A minibinder against the endoribonuclease YbeY

A phenylalanine lies on a strand of the bacterial endoribonuclease YbeY, among leucines, a second phenylalanine and a scattering of charged side chains. A 69-residue minibinder covers this surface with its first and third helices.

Target sequence: MGKVNFEITTTALKGTLPRVPFENIKRKILGDSYDLSLVLIGDTLGKRLNKEHKNKNAPTNVLSFPLAKSEGEIFLNVRRAQRDARKFGHTPHEHVAFLFIHGCLHLKGFAHSRKMEEEEELLLKKLLK

Starting binder: MSREEKETNMRLIVMVLEELLGQLSPEDQAKLEADWRELLAEVAKPDFDFEKIVEIKRRMYRKINEARA

Co-folded model of the target and the binder:
Amino acid sequence: MGKVNFEITTTALKGTLPRVPFENIKRKILGDSYDLSLVLIGDTLGKRLNKEHKNKNAPTNVLSFPLAKSEGEIFLNVRRAQRDARKFGHTPHEHVAFLFIHGCLHLKGFAHSRKMEEEEELLLKKLLK
Amino acid sequence: MSREEKETNMRLIVMVLEELLGQLSPEDQAKLEADWRELLAEVAKPDFDFEKIVEIKRRMYRKINEARA
Repeated sequence: MGKVNFEITTTALKGTLPRVPFENIKRKILGDSYDLSLVLIGDTLGKRLNKEHKNKNAPTNVLSFPLAKSEGEIFLNVRRAQRDARKFGHTPHEHVAFLFIHGCLHLKGFAHSRKMEEEEELLLKKLLK
Repeated sequence: MSREEKETNMRLIVMVLEELLGQLSPEDQAKLEADWRELLAEVAKPDFDFEKIVEIKRRMYRKINEARA
């Protein structure tokens, strides 16, 4: 049932995929009517995408792109996020969720700022319970 | 969205779909061949229709997810 306008596509990744509640997070931040595509990628594709994109202010583990007014796409390097988690005081599960929240807030219109960072941490604690 | 942003997004769409297709069996790749050709043909047009490109992308993601299910 595609009521939430949310699709997840996974590249070939080693190991188990994270059990992050992506759909709930997407619904809470972007709403039911926003059409979101999430692509879970690994290091090989992540490196290629970063090389092509050249966005210096975006986190290297997540890229978000508005495609229309109520449509967007997020590429999330799951394995890089899991490896970097300890540096941020997160579990691997928490950090994948944190970066997805980051991508959703960007699509919602937040600029990278202290306000956005505060919102990310609040949403992480609220939505991963 | 500016033309430059659309062109950047089209390149990323093609790059991701190329990777996903390469992970499928030859049989499943064949099922997507028409969509892939349609995508590449539209991307190559000087007057490409970005909404059409996004629709082809959605259709291909759906078929890829079904093939891998």

Helix 1 of the binder runs from target Phe65 past Leu49 and Leu45 to the loop at Thr11 and Ala12. Helix 3 crosses the target's strands, from Leu67 and Glu73 to Glu7 and Thr9. Each step edits the best design so far, called the reference, and is compared with it. All structures and binding effects are computed, not measured, and may be mistaken.

The first step changes leucine 12 to phenylalanine and tyrosine 61 to leucine, and the predicted affinity moves upward. On helix 1, binder Phe12 keeps the leucine's contacts with target Leu49, Glu52 and Phe65 and also reaches His53, Leu63 and Phe75. On helix 3, position 61 gives up target Ser37, Val39 and a hydrogen bond to Glu73, and rests against Thr9 instead. Binder Met1 and Thr8 gain contact with target Phe65, while some packing farther along helix 1 is lost. The ring plausibly fills the hydrophobic patch better, although neither edit can be credited alone. Both are carried forward.

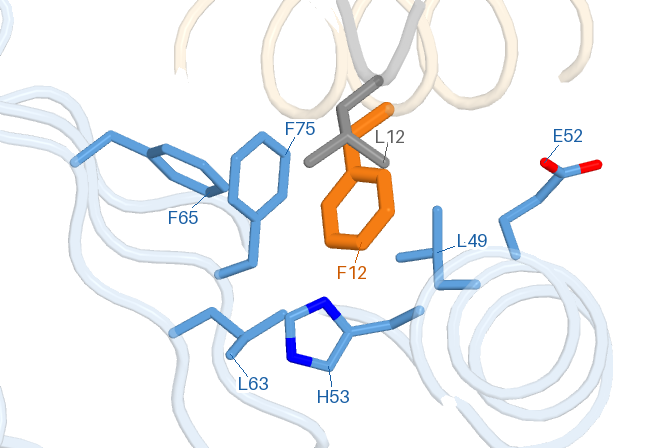
Leucine 12 to phenylalanine, with the old side chain gray, the new one orange, and target Leu49, Glu52, His53, Leu63, Phe65 and Phe75 blue. Only one of the repeated predictions is pictured each time, with dashes for its possible hydrogen bonds; a bond that most other predictions lack is treated as absent in the text.

With asparagine 65 to serine, the modelled grip on the target neither tightens nor loosens. The shorter side chain on helix 3 loses the hydrogen bond to target Glu7, and binder Leu61 leaves target Thr9. Such a bond may be worth little when water can replace it. The reference stays.

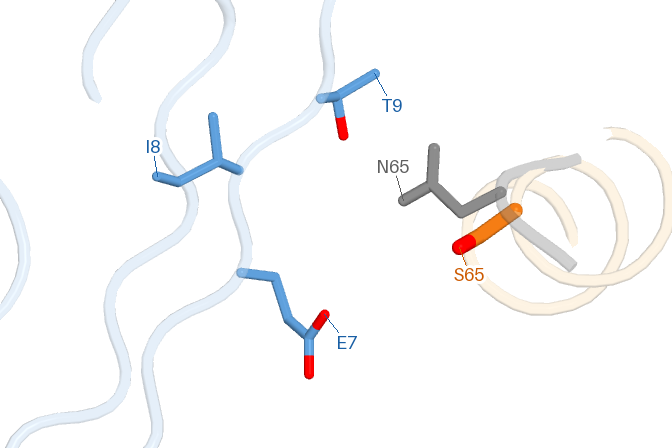
Asparagine 65 to serine, beside target Glu7, Ile8 and Thr9.

For glutamate 19 to tyrosine together with valine 54 to methionine, the model expects binding to fall. On helix 1, binder Tyr19 lies against target Thr11, Ala12 and Leu45 but lacks the glutamate's hydrogen bond to the Ala12 backbone. On helix 3, Met54 meets target Leu67 as valine does, and binder Arg58 loses a salt bridge to target Asp35. The polar losses may outweigh the added packing, but the edits cannot be separated. Neither is kept.

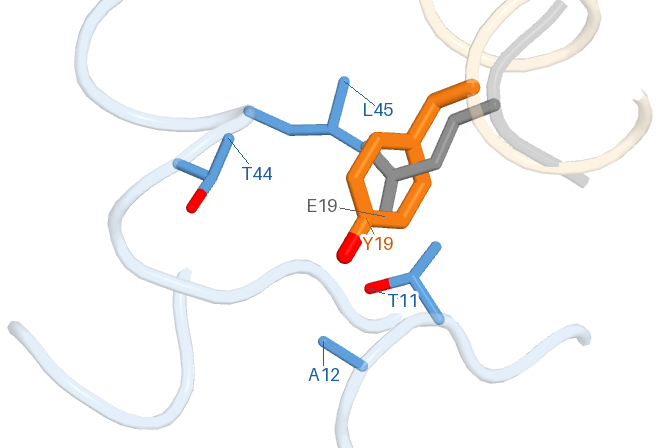
Glutamate 19 to tyrosine, with target Thr11, Ala12, Thr44 and Leu45.

The leucine 20 to glutamine variant is predicted to engage the target less strongly than the reference does. This helix 1 position still touches target Thr11 and gains a hydrogen bond to the Thr10 backbone, but binder Glu19 loses its bond to target Ala12. Trading one bond for another probably does not repay the cost of taking an amide out of water. Leucine stays.

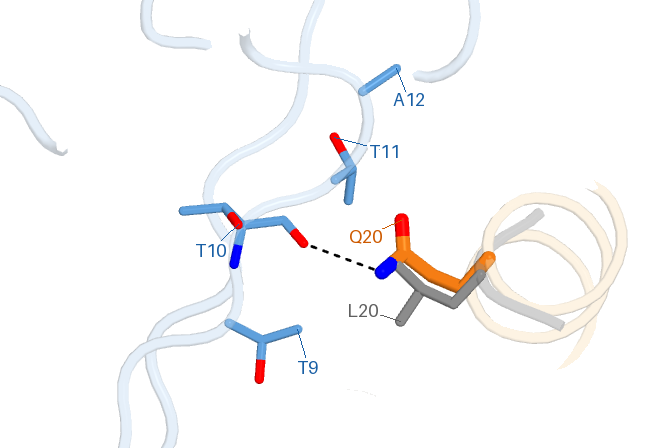
Leucine 20 to glutamine, along target Thr9 through Ala12.

If arginine 11 to tyrosine and isoleucine 13 to leucine were both made, predicted binding would probably be compromised. Both sit on helix 1. Binder Arg11 forms a salt bridge with target Glu52, whereas the neutral tyrosine finds no lasting partner. Position 13 only grazes the target in either form, and binder Arg58 again parts from target Asp35. Lost charge pairing is a likely cause, though not an isolated one. The pair is dropped.

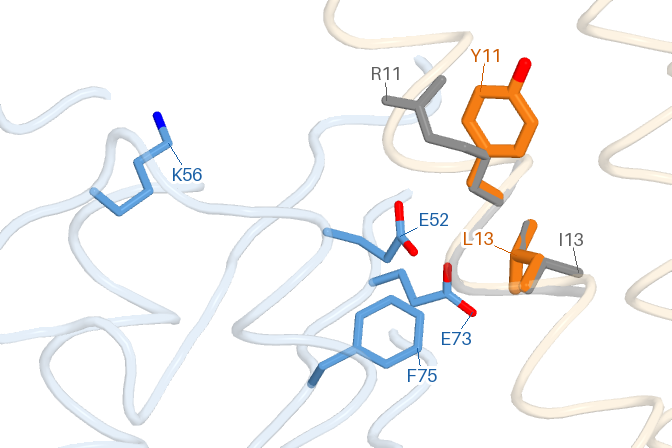
Arginine 11 to tyrosine and isoleucine 13 to leucine, with target Glu52, Lys56, Glu73 and Phe75.

Under asparagine 9 to glycine, the computed affinity moves sharply downward. Binder Asn9, on helix 1, leans on target Phe65 and hydrogen-bonds to Glu73. Glycine retains only a trace of the first contact and none of the second, and binder Val16 loses target Val39. Removing the side chain probably leaves a gap, and glycine's flexibility may also weaken the helix. The edit is discarded.

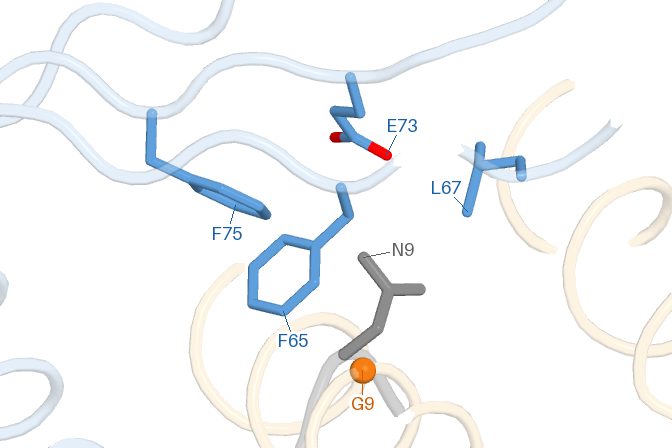
Asparagine 9 to glycine, facing target Phe65, Leu67, Glu73 and Phe75.

The predicted grip of the glutamate 19 to aspartate variant is about that of the reference. The shorter acid preserves the hydrogen bond to the backbone of target Ala12 and the contact with Leu45, while binder Leu20 picks up target Thr9. Set beside the tyrosine variant, this suggests that the carboxylate matters more than its reach. Glutamate is retained.

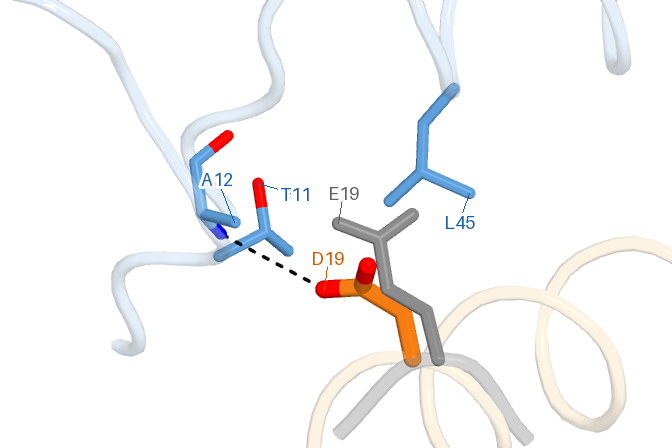
Glutamate 19 to aspartate, near target Thr11, Ala12 and Leu45.

For asparagine 9 to tryptophan, the model expects binding to rise greatly. Binder Trp9 keeps the contact with target Phe65 and a hydrogen bond to Glu73, and extends to Leu67 and Phe75, although binder Leu61 slips off target Thr9. An indole offers a broad nonpolar face along with a hydrogen-bond donor, which appears to suit a hydrophobic patch bordered by an acid. Asparagine supplies mainly the donor, and glycine supplies neither. This design becomes the reference.

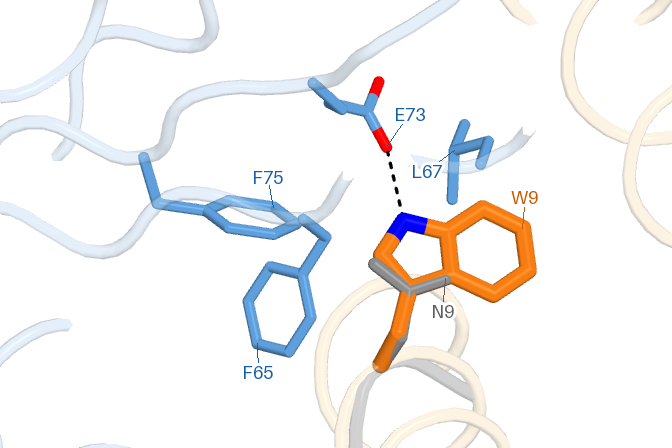
Asparagine 9 to tryptophan, among target Phe65, Leu67, Glu73 and Phe75.

The variant with isoleucine 13 to valine and arginine 62 to lysine is expected to engage the target about as strongly as the reference. Binder Ile13 now rests on target Phe75, which valine only brushes. On helix 3, position 62 loses a faint contact with target Glu7, and binder Arg68 loses a hydrogen bond to target Thr10. These contacts seem to contribute little. Neither edit is adopted.

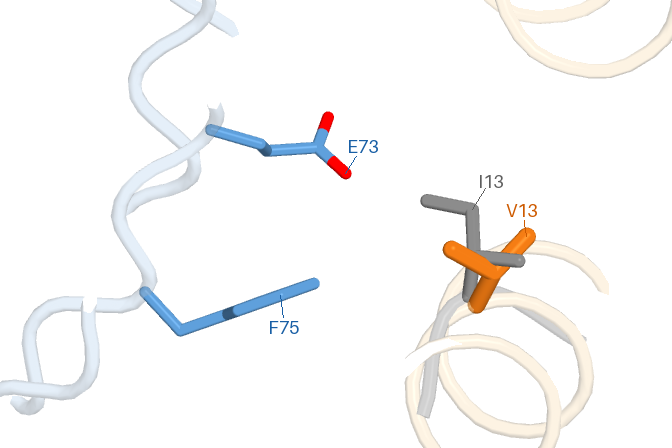
Isoleucine 13 to valine, next to target Glu73 and Phe75.

If methionine 1 were changed to proline, modelled binding would probably be untouched. In the binder's opening loop, Met1 lies across target Phe65, Pro66 and Leu67, while proline merely skims the latter two. A chain end is often mobile, which may be why its packing counts for little. The reference is unchanged.

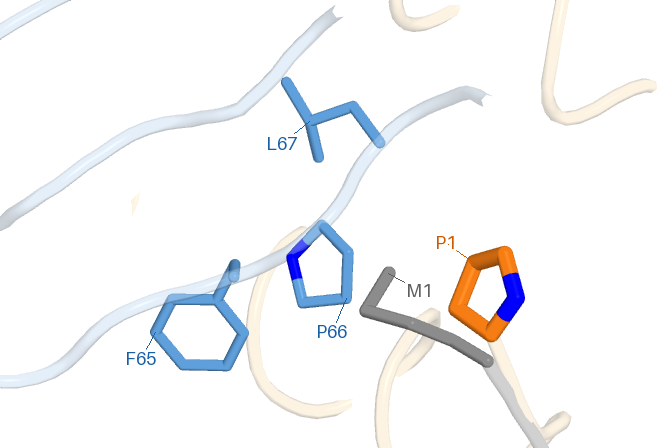
Methionine 1 to proline, with target Phe65, Pro66 and Leu67.

Under methionine 15 to alanine, the predicted affinity does not move appreciably. Binder Met15, on helix 1, lies along target Arg48 and Glu52. Alanine scarcely reaches that target helix, and binder Phe12 also loses target His53. Packing against flexible, charged side chains apparently adds little here. The edit is not kept.

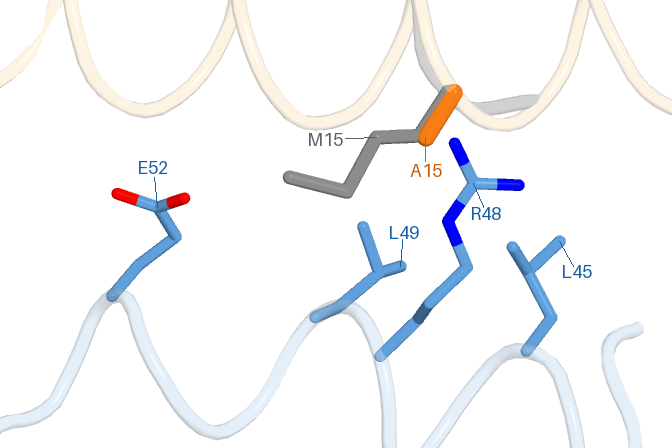
Methionine 15 to alanine, opposite target Leu45, Arg48, Leu49 and Glu52.

With lysine 57 to tyrosine, the computed grip on the target tightens. This helix 3 position stays against target Glu73 but exchanges a salt bridge for a hydrogen bond. Its neighbour on the binder, Arg58, gains a salt bridge to target Glu7 and contact with Ser37, while binder Ile13 loses target Phe75. Tyrosine may satisfy the acid at a lower cost of burial than lysine, and the arginine's new contacts may also contribute. The edit joins the reference.

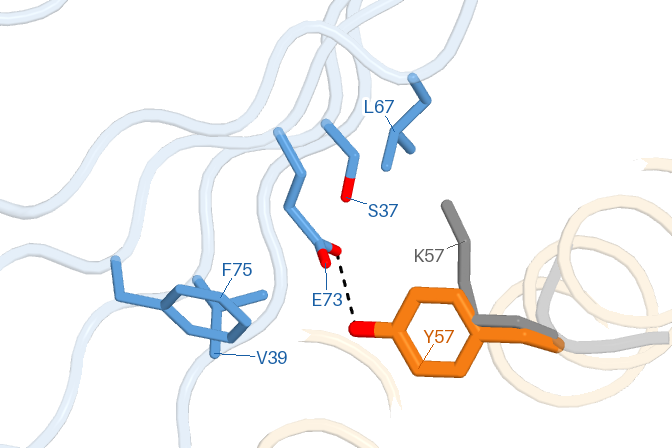
Lysine 57 to tyrosine, with target Ser37, Val39, Leu67, Glu73 and Phe75.

For phenylalanine 12 to histidine with valine 54 to isoleucine, the model expects binding to hold. Binder His12 no longer reaches target Leu63 but keeps Leu49, Glu52, Phe65 and Phe75. Binder Ile54 stays on target Leu67, and binder Met15 gains target Leu49. A smaller, more polar ring seems adequate at position 12, unless the isoleucine masks a loss. The reference stands.

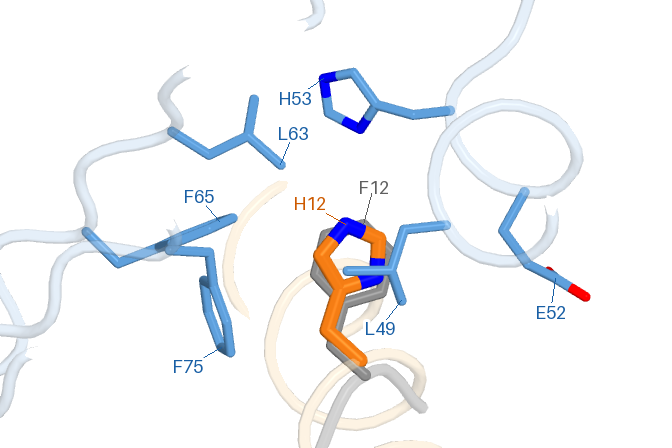
Phenylalanine 12 to histidine, amid target Leu49, Glu52, His53, Leu63, Phe65 and Phe75.

The glutamate 4 to lysine variant is predicted to engage the target about as strongly as the reference does. Neither side chain, early in helix 1, makes a persistent contact with the target, which probably explains why reversing the charge has so little effect. Glutamate remains.

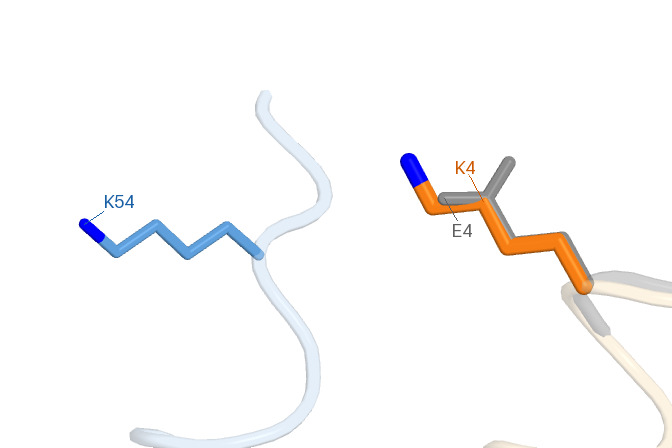
Glutamate 4 to lysine, shown with target Lys54.

If glutamate 4 to glutamine and valine 54 to alanine were made together, computed binding would probably be unaffected. Binder position 4 stays clear of the target, and Ala54 loses the valine's contact with target Leu67. That contact therefore looks dispensable, perhaps because other binder residues cover the same leucine. Neither edit is carried forward.

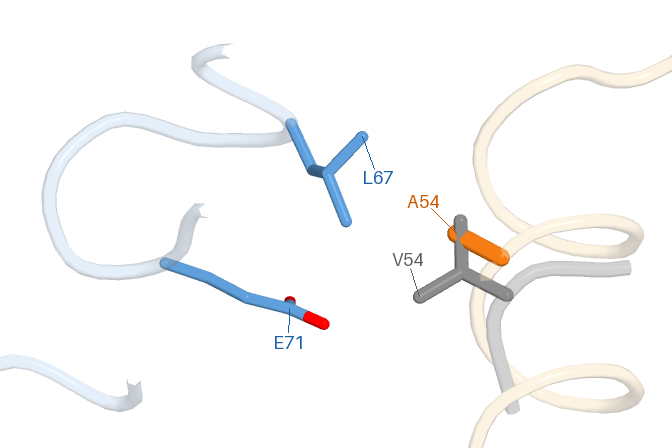
Valine 54 to alanine, near target Leu67 and Glu71.

Under tryptophan 9 to tyrosine, the expected affinity stays about level. Binder Tyr9 likewise covers target Phe65, Leu67 and Phe75, and it both touches and hydrogen-bonds to Glu73. Binder Met1 gains target Leu67, and binder Asn65 gains target Thr9. A phenol seems to offer the same useful pairing of ring and donor as an indole. Tryptophan is retained.

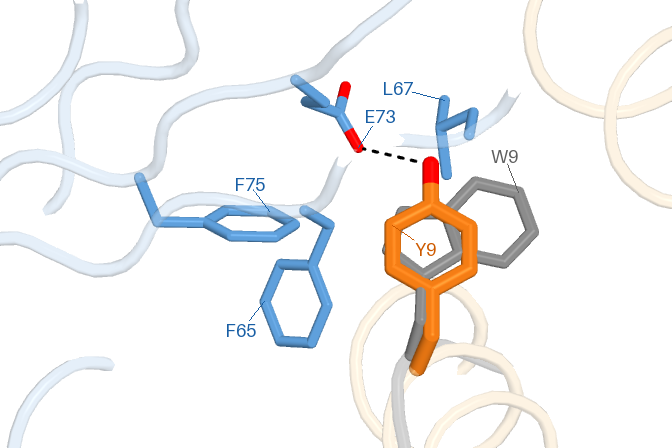
Tryptophan 9 to tyrosine, with target Phe65, Leu67, Glu73 and Phe75.

The best design carries asparagine 9 to tryptophan, leucine 12 to phenylalanine, lysine 57 to tyrosine and tyrosine 61 to leucine. It is predicted to bind far better than the starting binder, and its interface is modelled with confidence.

Final binder: MSREEKETWMRFIVMVLEELLGQLSPEDQAKLEADWRELLAEVAKPDFDFEKIVEIYRRMLRKINEARA

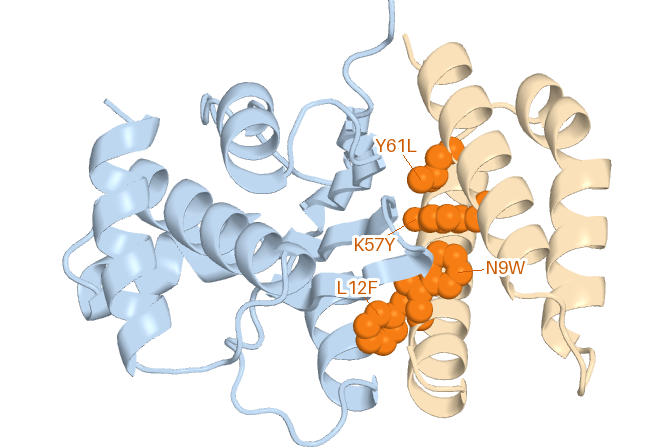
The whole final complex, with the target pale blue, the binder pale orange, and side chains that differ from the start as orange spheres.

Against this target, the predictions favor aromatic side chains over the patch around Phe65 and Phe75. The clearest case is binder position 9, where tryptophan or tyrosine covers the patch and hydrogen-bonds to target Glu73. At binder position 57, tyrosine is preferred to lysine against the same acid. A ring also appears to suit binder position 12, though that evidence comes only from paired edits. Around this core, the predictions favor keeping the binder's leucine at 20 and, less certainly, an acid at 19 for the backbone of target Ala12 and arginine at 11 for target Glu52.

They disfavor glycine at binder position 9 most strongly, and also glutamine at 20 and the paired edits that put tyrosine at 11 or 19, so aromatic bulk does not help everywhere. Binder positions 1, 4, 15 and 65 tolerate the replacements tried, and position 54 accepts isoleucine or alanine in paired edits, with little change in predicted binding.